Researcher: How does an antibody grip a surface where acidic and basic side chains are interspersed with hydrophobic ones? That is the problem at this site on bacterial methylmalonyl-CoA epimerase.

The target is: MTKKINHIGVAVKSLEAAIPFYRDVLGMHFEGTEEVAEQKVRVAFLAVGESRIELLEPTDENSPVAKFLEKNGEGTHHIAYEVDDLEAALTRLKEQGVRLIDETPRLGAHDTKIAFLHPKSSGGVLTELCQGH

The starting antibody Fv is: VH: QVQLQQSGPRLVRPSQTLSLTCAISGDSITSRGSDWSWIRQSPSRGLEWLGRTRANVGVSNYYAVSVKSRITVNPDTSRNQFTLQLNSVTPEDTALYYCARDLLILGVRVWIYYWGQGTLVTVSS VL: QSALTQPASVSGSPGQSITISCTGTSSDVGYSDFVSWYQQHPDKAPKVLLYDVDLRASGVSSRFSGSKSGNTASLTISGLQAEDQADYHCSSEAKGNLNVFGGGTKLTVL

This is the structural model for those sequences.
């Protein structure tokens, strides 16, 4: 079902403060930043192997990342796994009784398909499945 | 600022089809994280969620069990709007109808965040 | 899919705390933490107060708080004020990515 870890999203209070640890101390390749207005976040991308670290800074107080930070502090927000066929994966997970946030795909970045699983399915870690790139 | 503007007839005869339109401005119907819902409100039943459409990866629709046999929600991406069609109406379908935007942002579902102005539809002979 | 059960009315005096219950089943309120609360003043559309059980929407006072245990969610309003007089609605995700509302509660501030 899953092929690889696509990315790990990490909630941070400030991209400026957080990027140097990953880029300079851990030596990851910094690929830049992007504001994703419809998700109310600014994202920094740091490549490591076939995966990325995505640092998530909220753009305003309405951002779920802002609410996450208020409740939990900085830390791992979600893990995204790549799958070959997201619709088939969701159908199979539903049949197995896995609790889904999304029972059908949503649009992700770069025309990818994504879906979130409920964090109780993984012991508290918000899980994303993605297809395509 | 997302705004939802409703239109459609306010009087519908029994057995006919109720049709309402919700026009979206300030964002796209295909916006990531958005689903688009119809809700109605009556004194006897309060608020009733009727159905939802997601139009950003093909079309996915979800309908309340109570109306599933009579309802269709259609997105129209070229006009940035979505419609409600409720077939075979009776006086029990008389209600104030709302369209609304449902948000899911990074796994956090914010049900019915932005509401249209409401349209009172009377079903009567 | 049955409406969630809320008391038809509650009342309180300015400064008091009140709690409004919202009871469903294991297929809705007990299914997930996607429970929301809405405030509705006369002739207005509902406005979201809380989502995900206890997260406040932007601009909502900390006097509004939420909790959930089993199949029952609760909205608590502390330090009641006259402008809190309104109808309050709960909603929950139901299995199948469906949604269901409660019957509503009229709050009177005496």
């Amino acid at each position: 079902m899953t092929k690889k870890i696509n990315h790990i999203g990490v909630a941070v209070k400030s991209l400026e403060a957080a990027i140097p640890f990953y880029r300079d101390v851990l030596g990851m390749h910094f690929e830049g930043t992007e504001e994703v207005a419809e998700q109310k976040v600014r994202v920094a991308f740091l490549a490591v192997g076939e995966s990325r670290i995505e640092l998530l800074e909220p753009t305003d107080e309405n951002s779920p990342v802002a609410k996450f930070l208020e409740k939990n502090g900085e830390g791992t927000h979600h893990i995204a796994y790549e799958v070959d066929d997201l619709e088939a994966a969701l159908t199979r997970l539903k049949e197995q009784g896995v609790r889904l946030i999304d029972e059908t795909p949503r649009l992700g970045a770069h025309d990818t398909k994504i879906a979130f699983l409920h964090p109780k399915s993984s012991g508290g870690v918000l899980t994303e499945l993605c297809q395509g790139h | 600022q997302v705004q939802l503007q409703q239109s459609g007839p306010r009087l519908v005869r029994p057995s006919q089809t109720l049709s309402l339109t919700c026009a979206i401005s300030g964002d796209s119907i295909t916006s990531r994280g958005s689903d688009w819902s119809w809700i109605r409100q009556s004194p006897s039943r309060g608020l009733e969620w009727l159905g939802r459409t997601r139009a950003n990866v093909g079309v996915s629709n979800y309908y309340a069990v109570s109306v599933k046999s009579r309802i269709t929600v259609n997105p129209d991406t070229s006009r940035n709007q979505f419609t409600l069609q409720l077939n075979s109406v009776t006086p029990e379908d008389t209600a104030l109808y709302y369209c609304a935007r449902d948000l899911l942002i990074l796994g956090v579902r914010v049900w019915i965040y932005y509401w249209g102005q409401g349209t009172l539809v009377t079903v009567s002979s | 899919q049955s409406a969630l059960t809320q008391p038809a009315s509650v009342s309180g005096s300015p400064g008091q705390s009140i709690t409004i219950s919202c009871t469903g089943t294991s297929s809705d309120v007990g299914y997930s933490d996607f429970v929301s609360w809405y405030q509705q003043h006369p002739d207005k559309a509902p406005k979201v107060l809380l989502y995900d059980v206890d997260l406040r929407a932007s601009g909502v006072s900390s006097r509004f708080s939420g909790s959930k245990s089993g199949n029952t969610a609760s909205l608590t309003i502390s330090g009641l004020q006259a402008e809190d007089q309104a109808d309050y609605h709960c909603s929950s995700e139901a299995k199948g990515n469906l949604n269901v509302f409660g019957g509503g509660t009229k709050l009177t501030v005496l």

Modeller: Every structure and outcome here is computed, and nothing is measured. H: and L: mark the binder's heavy and light chains, each numbered sequentially; unprefixed residues are the target's.

Researcher: The first trial changes H:leucine 103 to phenylalanine, H:leucine 104 to tyrosine and H:isoleucine 105 to tyrosine. Tell me whether that affects binding.

Modeller: In this CDR-H3 stretch, H:Leu103 has no stable contact, H:Leu104 touches Ile101 and Arg106, and H:Ile105 touches Gln39 and Pro64. Predicted binding improves, making this the current lead. H:Phe103 reaches Glu38, H:Tyr105 adds Val41, and both tyrosine backbones hydrogen-bond to Gln39. Larger rings probably fill the interface better, though none earns individual credit.

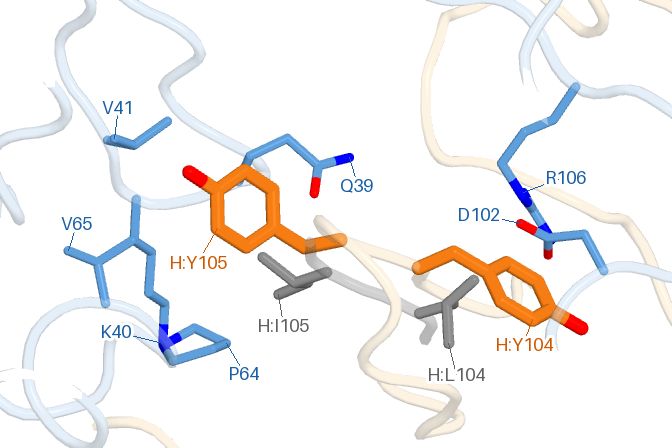
H:isoleucine 105 and H:leucine 104 to tyrosine near Gln39 and Arg106, with old side chains gray, new ones orange and target residues blue. Only one of the repeated predictions is pictured each time, with dashes for its possible hydrogen bonds; the discussion ignores those that don't recur across predictions.

Researcher: After H:glycine 33 to serine and H:arginine 54 to tryptophan, does it attach better?

Modeller: H:Gly33 grazes Gln39; H:Arg54 hydrogen-bonds to Thr104 and Pro105 beside positive Arg106. No, it is predicted to attach about as before, so the lead stays. Tryptophan removes the charge repulsion but loses the Thr104 hydrogen bonds, perhaps an even trade.

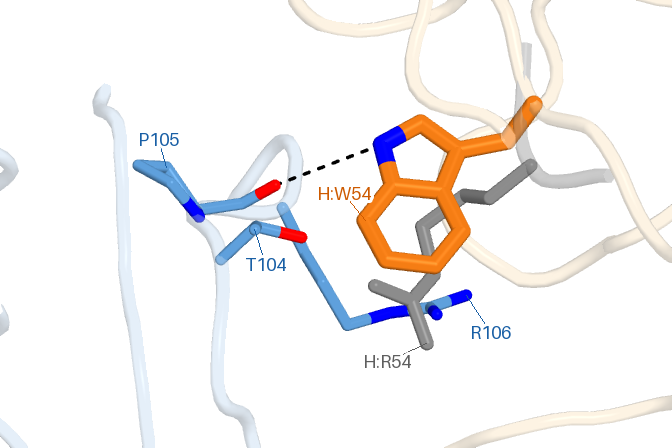
H:arginine 54 to tryptophan, beside Thr104, Pro105 and Arg106.

Researcher: Assess whether H:glycine 33 to tyrosine, H:valine 108 to isoleucine and H:tryptophan 111 to phenylalanine gain or lose affinity.

Modeller: H:Gly33 skims Gln39, H:Val108 rests on Pro64, and H:Trp111 lacks a steady partner. A gain is predicted, and this becomes the current lead. H:Tyr33 hydrogen-bonds to Glu34 and covers Val36, plausibly filling unused space, while the other two add no partners.

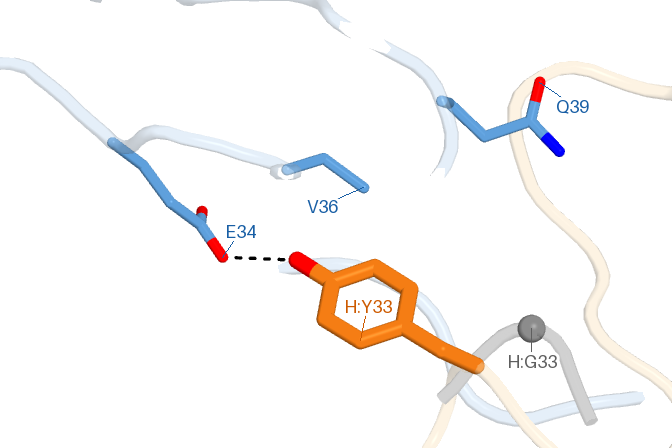
H:glycine 33 to tyrosine, near Glu34, Val36 and Gln39.

Researcher: Suppose H:asparagine 56 to tryptophan, H:valine 110 to glutamine and L:aspartate 52 to glutamine are present. Is it a poorer binder?

Modeller: H:Asn56 hydrogen-bonds to Leu107's backbone, H:Val110 brushes Gln39, and L:Asp52 forms a salt bridge with Lys67. Yes, a far poorer one is predicted. Tryptophan lies along Pro105 to Leu107, but that apparently cannot replace the lost hydrogen bond and salt bridge.

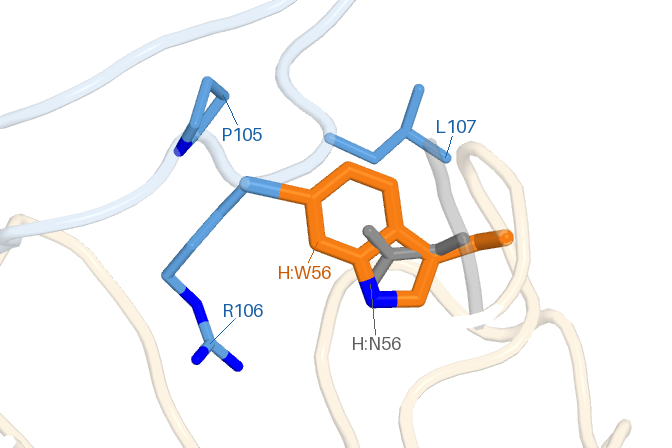
H:asparagine 56 to tryptophan, beside Pro105, Arg106 and Leu107.

Researcher: Do H:phenylalanine 103 to glutamine, H:tyrosine 105 to valine and L:tyrosine 31 to aspartate affect binding?

Modeller: The heavy-chain rings cover Val36, Glu38, Gln39 and Val41; L:Tyr31 holds Arg99. Modelled binding weakens greatly. H:Gln103 bonds to Glu38's backbone and H:Val105 touches Gln39 and Pro64, but neither reaches the target's valines, and Arg99 is nearly released. Lost aromatic packing probably matters.

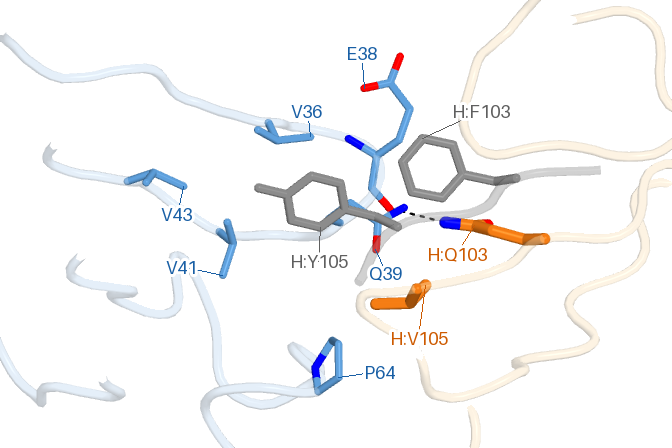
H:tyrosine 105 to valine and H:phenylalanine 103 to glutamine, near Val36, Glu38 and Gln39.

Researcher: With H:phenylalanine 103 to lysine, H:tyrosine 104 to leucine and L:aspartate 54 to serine, does it attach better?

Modeller: H:Phe103 covers Val36, Glu38 and Gln39; H:Tyr104 meets Asp102, Arg106 and Phe116; L:Asp54 pairs with Lys67. No, predicted attachment is far worse. No reliable bound arrangement emerges, so blaming the lost rings or charge is conjecture.

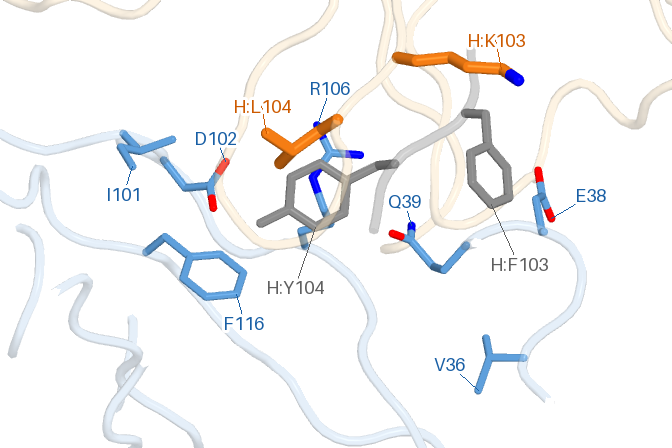
H:tyrosine 104 to leucine and H:phenylalanine 103 to lysine, near Glu38, Asp102 and Arg106.

Researcher: Is affinity likely to rise or fall with H:arginine 32 to serine, H:valine 57 to alanine and H:tyrosine 104 to phenylalanine?

Modeller: H:Arg32 pairs with Glu34 and lies along Leu107 to Ala109, H:Val57 touches Pro105, Arg106 and Lys113, and H:Tyr104 hydrogen-bonds to Asp102. Computed affinity falls sharply. Phenylalanine loses that bond but preserves the ring's packing, so I suspect the shortened side chains, which abandon Glu34 and Lys113.

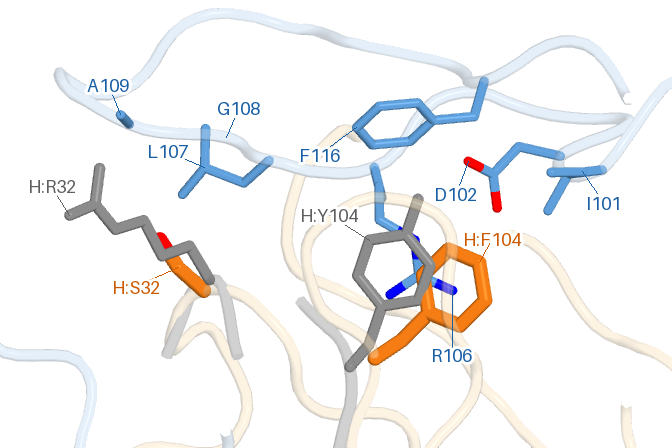
H:tyrosine 104 to phenylalanine and H:arginine 32 to serine, near Asp102, Arg106 and Leu107.

Researcher: Would H:phenylalanine 103 to leucine, H:tyrosine 104 to leucine and H:isoleucine 108 to valine make a poorer binder?

Modeller: The rings sit against Glu38 and Asp102 respectively, and H:Ile108 against Pro64. Yes, much poorer, by prediction. Valine keeps Pro64, but H:Leu103 disengages and H:Leu104 loses Asp102 and Phe116. Hydrophobicity without a ring's reach seems insufficient.

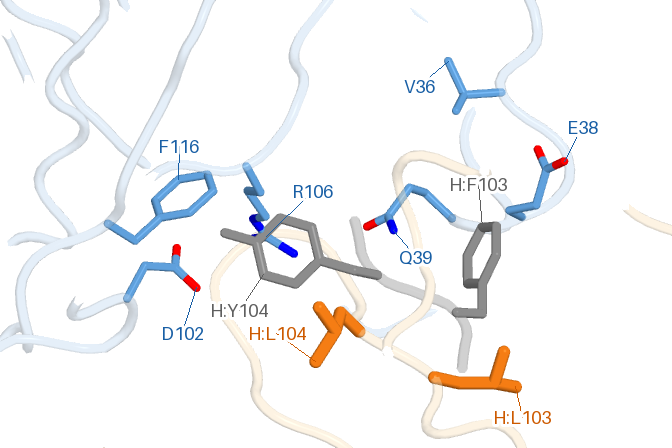
H:tyrosine 104 and H:phenylalanine 103 to leucine, near Glu38, Arg106 and Phe116.

Researcher: Tell me whether L:tyrosine 31 to asparagine and L:leucine 55 to serine affect binding.

Modeller: L:Tyr31 in CDR-L1 leans on Arg99, and L:Leu55 in CDR-L2 on Pro64 and Lys67. Predicted binding weakens severely. The backbone hydrogen bond to Arg99 survives, but packing fades at both positions, suggesting that small polar groups cover these carbon-rich side chains poorly.

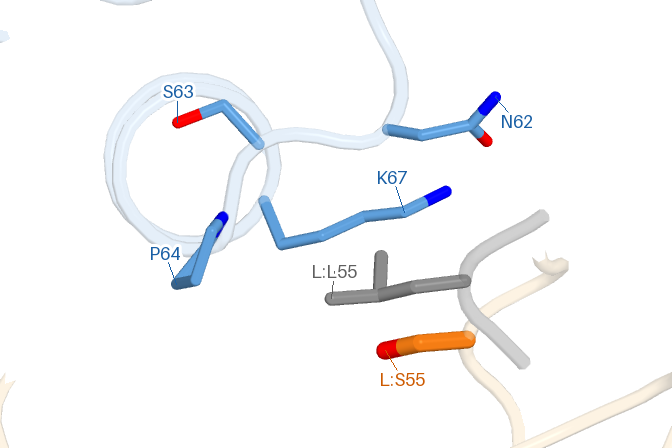
L:leucine 55 to serine, beside Pro64 and Lys67.

Researcher: Does it attach better after H:valine 57 to alanine, H:phenylalanine 103 to leucine and H:tyrosine 113 to aspartate?

Modeller: H:Val57 touches Pro105, Arg106 and Lys113, and both rings contact Glu38. No, it is expected to attach far less well. Alanine settles on Arg106 and Leu107, leucine only grazes Glu38, and aspartate has no lasting partner. Uncovering Glu38 may contribute.

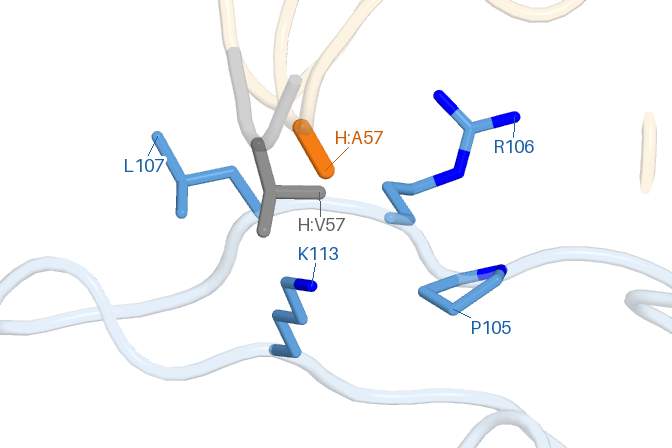
H:valine 57 to alanine, near Pro105, Arg106 and Lys113.

Researcher: Assess H:tyrosine 104 to phenylalanine with H:phenylalanine 111 to methionine: gain or loss?

Modeller: In the current lead, still from the third trial, H:Tyr104 hydrogen-bonds to Asp102 and H:Phe111 makes no stable contact. A gain is predicted, and both changes carry forward. H:Phe104 trades that bond for packing against Ile101, as it does in the much weaker seventh trial. H:Met111 has no steady partner but might help by adjusting the loop.

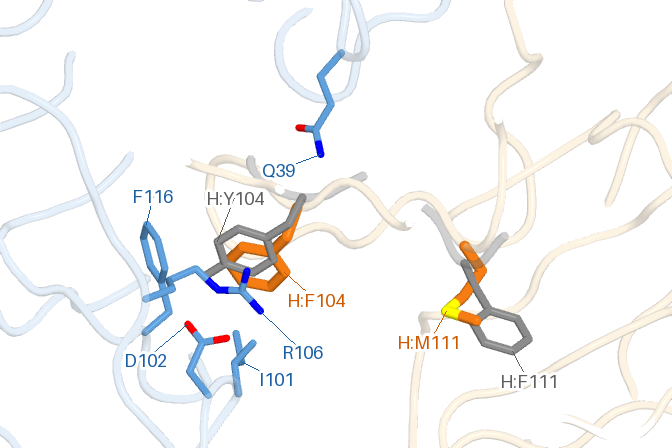
H:tyrosine 104 to phenylalanine and H:phenylalanine 111 to methionine, with Ile101, Asp102 and Arg106.

Researcher: Suppose it carries H:arginine 54 to proline, H:phenylalanine 104 to tyrosine and L:valine 29 to isoleucine. Is it poorer?

Modeller: H:Arg54 bonds to Thr104 and Pro105, H:Phe104 lies among Ile101, Asp102, Arg106 and Phe116, and L:Val29 lacks steady contact. Yes, it is predicted to be poorer. Tyrosine regains the Asp102 bond, but proline disengages and neighbouring H:Asn56 and H:Val57 lose contacts, possibly loosening CDR-H2.

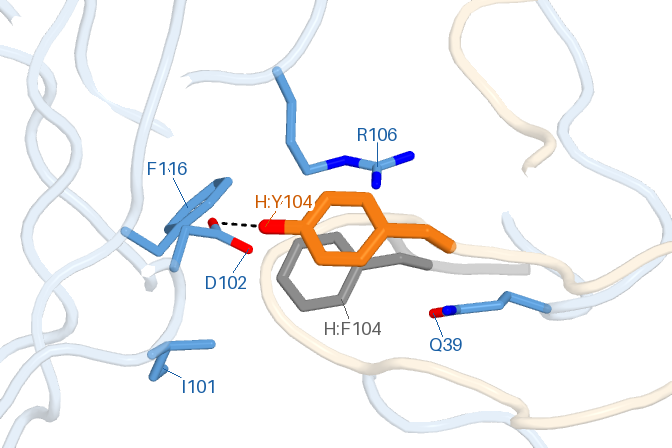
H:phenylalanine 104 to tyrosine, near Ile101, Asp102 and Arg106.

Researcher: Do H:tyrosine 33 to methionine, H:phenylalanine 103 to glutamate and H:glycine 107 to isoleucine affect binding?

Modeller: Both rings touch Val36, H:Phe103 also meets Glu38 and Gln39, and H:Gly107 skims Ile101 and Phe116. Computed binding weakens greatly. The complex is too uncertain to read, though repulsion from Glu38 or crowding by isoleucine is plausible.

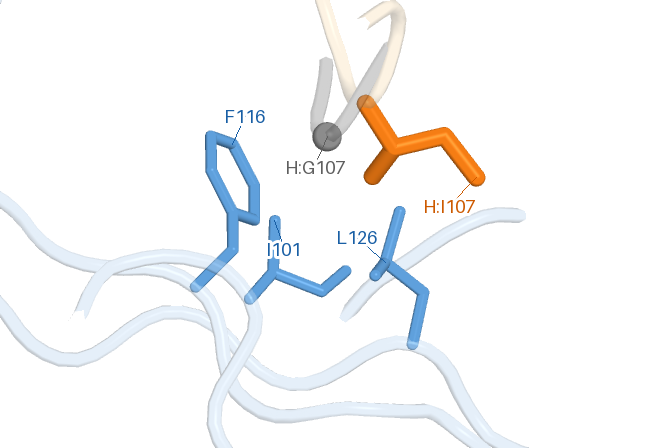
H:glycine 107 to isoleucine, near Ile101, Phe116 and Leu126.

Researcher: After H:arginine 54 to proline, H:phenylalanine 104 to tyrosine and H:isoleucine 112 to glycine, does it attach better?

Modeller: H:Arg54 again holds Thr104 and Pro105, H:Phe104 adjoins Asp102, and H:Ile112 has no regular partner. Yes, predicted attachment improves, making this the current lead. H:Tyr104 bonds to Asp102, while proline and glycine make no steady contact. The twelfth trial shares two of these changes, so the difference lies in adding H:Gly112 or keeping L:Val29. Direct contacts don't explain it; loop shape might.

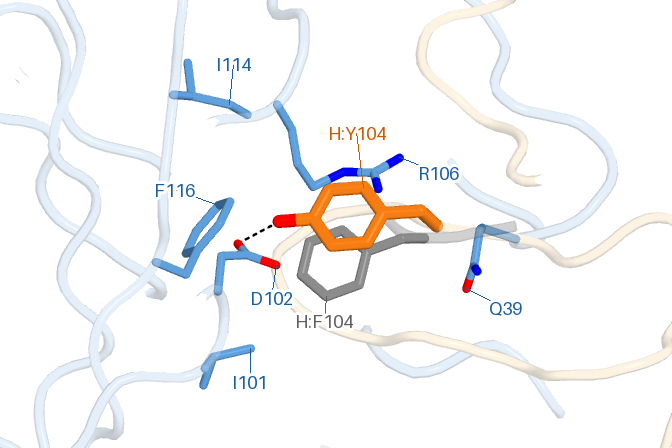
H:phenylalanine 104 to tyrosine, near Asp102, Arg106 and Ile114.

Researcher: Is affinity gained or lost with H:aspartate 35 to glutamine, H:asparagine 56 to valine and L:serine 32 to lysine?

Modeller: H:Asp35 pairs with Arg106, H:Asn56 touches Leu107, and L:Ser32 brushes Arg99. A large loss is predicted. Valine keeps Leu107 and lysine bonds to the Leu100 and Ile101 backbones, but neutral glutamine forfeits the salt bridge, the likeliest cost.

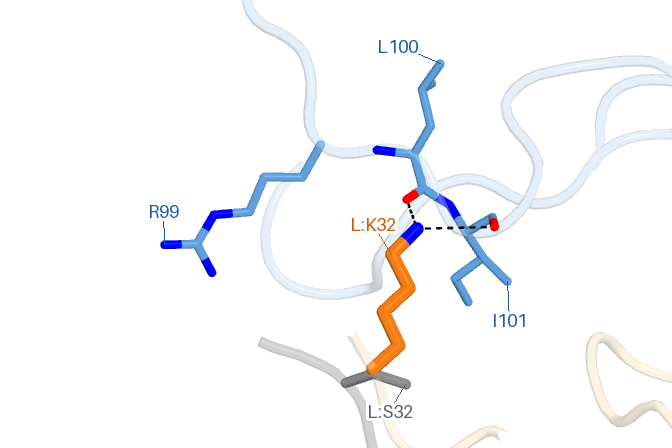
L:serine 32 to lysine, beside Arg99, Leu100 and Ile101.

Researcher: Would H:tyrosine 105 to methionine, H:leucine 106 to glycine and L:serine 32 to glycine make it poorer?

Modeller: H:Tyr105 covers Val36, Gln39 and Val41, H:Leu106 reaches His77, and L:Ser32 grazes Arg99. Yes, far poorer in the predictions, with no dependable placement. Lost packing and extra flexibility could both contribute.

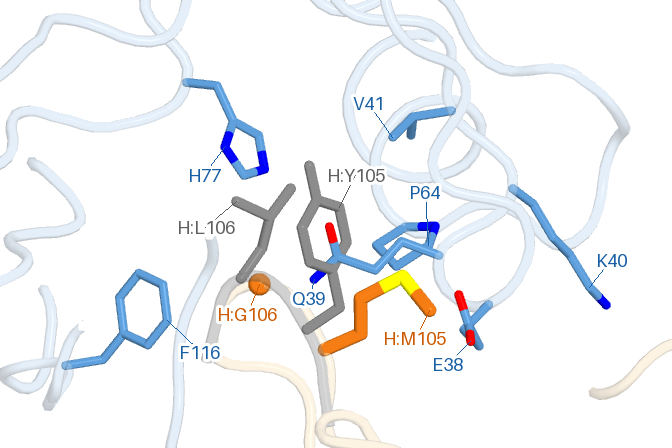
H:tyrosine 105 to methionine and H:leucine 106 to glycine, near Gln39, Val41 and His77.

Researcher: Which design is best overall?

Modeller: The fourteenth trial's, predicted to bind far better than the start. It carries H:Tyr33, H:Pro54, H:Phe103, H:Tyr104, H:Tyr105, H:Ile108, H:Met111 and H:Gly112.

Its sequence is: VH: QVQLQQSGPRLVRPSQTLSLTCAISGDSITSRYSDWSWIRQSPSRGLEWLGRTPANVGVSNYYAVSVKSRITVNPDTSRNQFTLQLNSVTPEDTALYYCARDFYYLGIRVMGYYWGQGTLVTVSS VL: QSALTQPASVSGSPGQSITISCTGTSSDVGYSDFVSWYQQHPDKAPKVLLYDVDLRASGVSSRFSGSKSGNTASLTISGLQAEDQADYHCSSEAKGNLNVFGGGTKLTVL

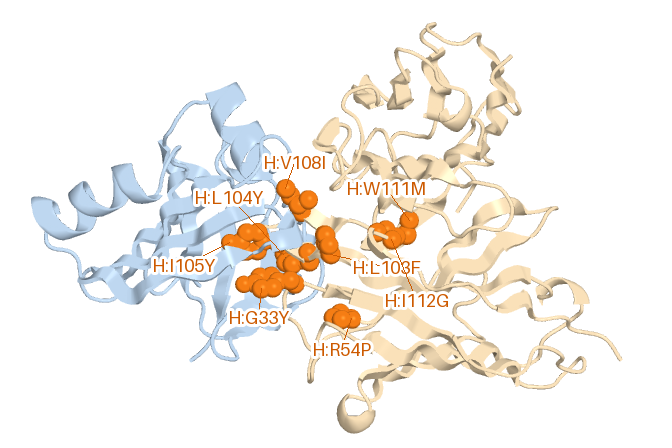
The final complex, with the target pale blue, the binder pale orange and changed side chains as orange spheres.

Researcher: What does this target want from a binder?

Modeller: The predictions favor an aromatic CDR-H3: H:Phe103 against Glu38, H:Tyr104 or H:Phe104 against Asp102 and Arg106, and H:Tyr105 over Val36, Gln39 and Val41. Around it they favor bulky packing groups, with H:Tyr33 on Val36, H:Leu106 on His77, L:Tyr31 on Arg99 and L:Leu55 on Pro64. Opposite charges complete the interface: H:Arg32 with Glu34, H:Asp35 with Arg106, and L:Asp52 and L:Asp54 with Lys67. Because the changes come in groups, each assignment is an inference, but the predictions disfavor replacing the central rings with aliphatic or charged side chains, shrinking the surrounding packing groups, or neutralizing those salt bridges.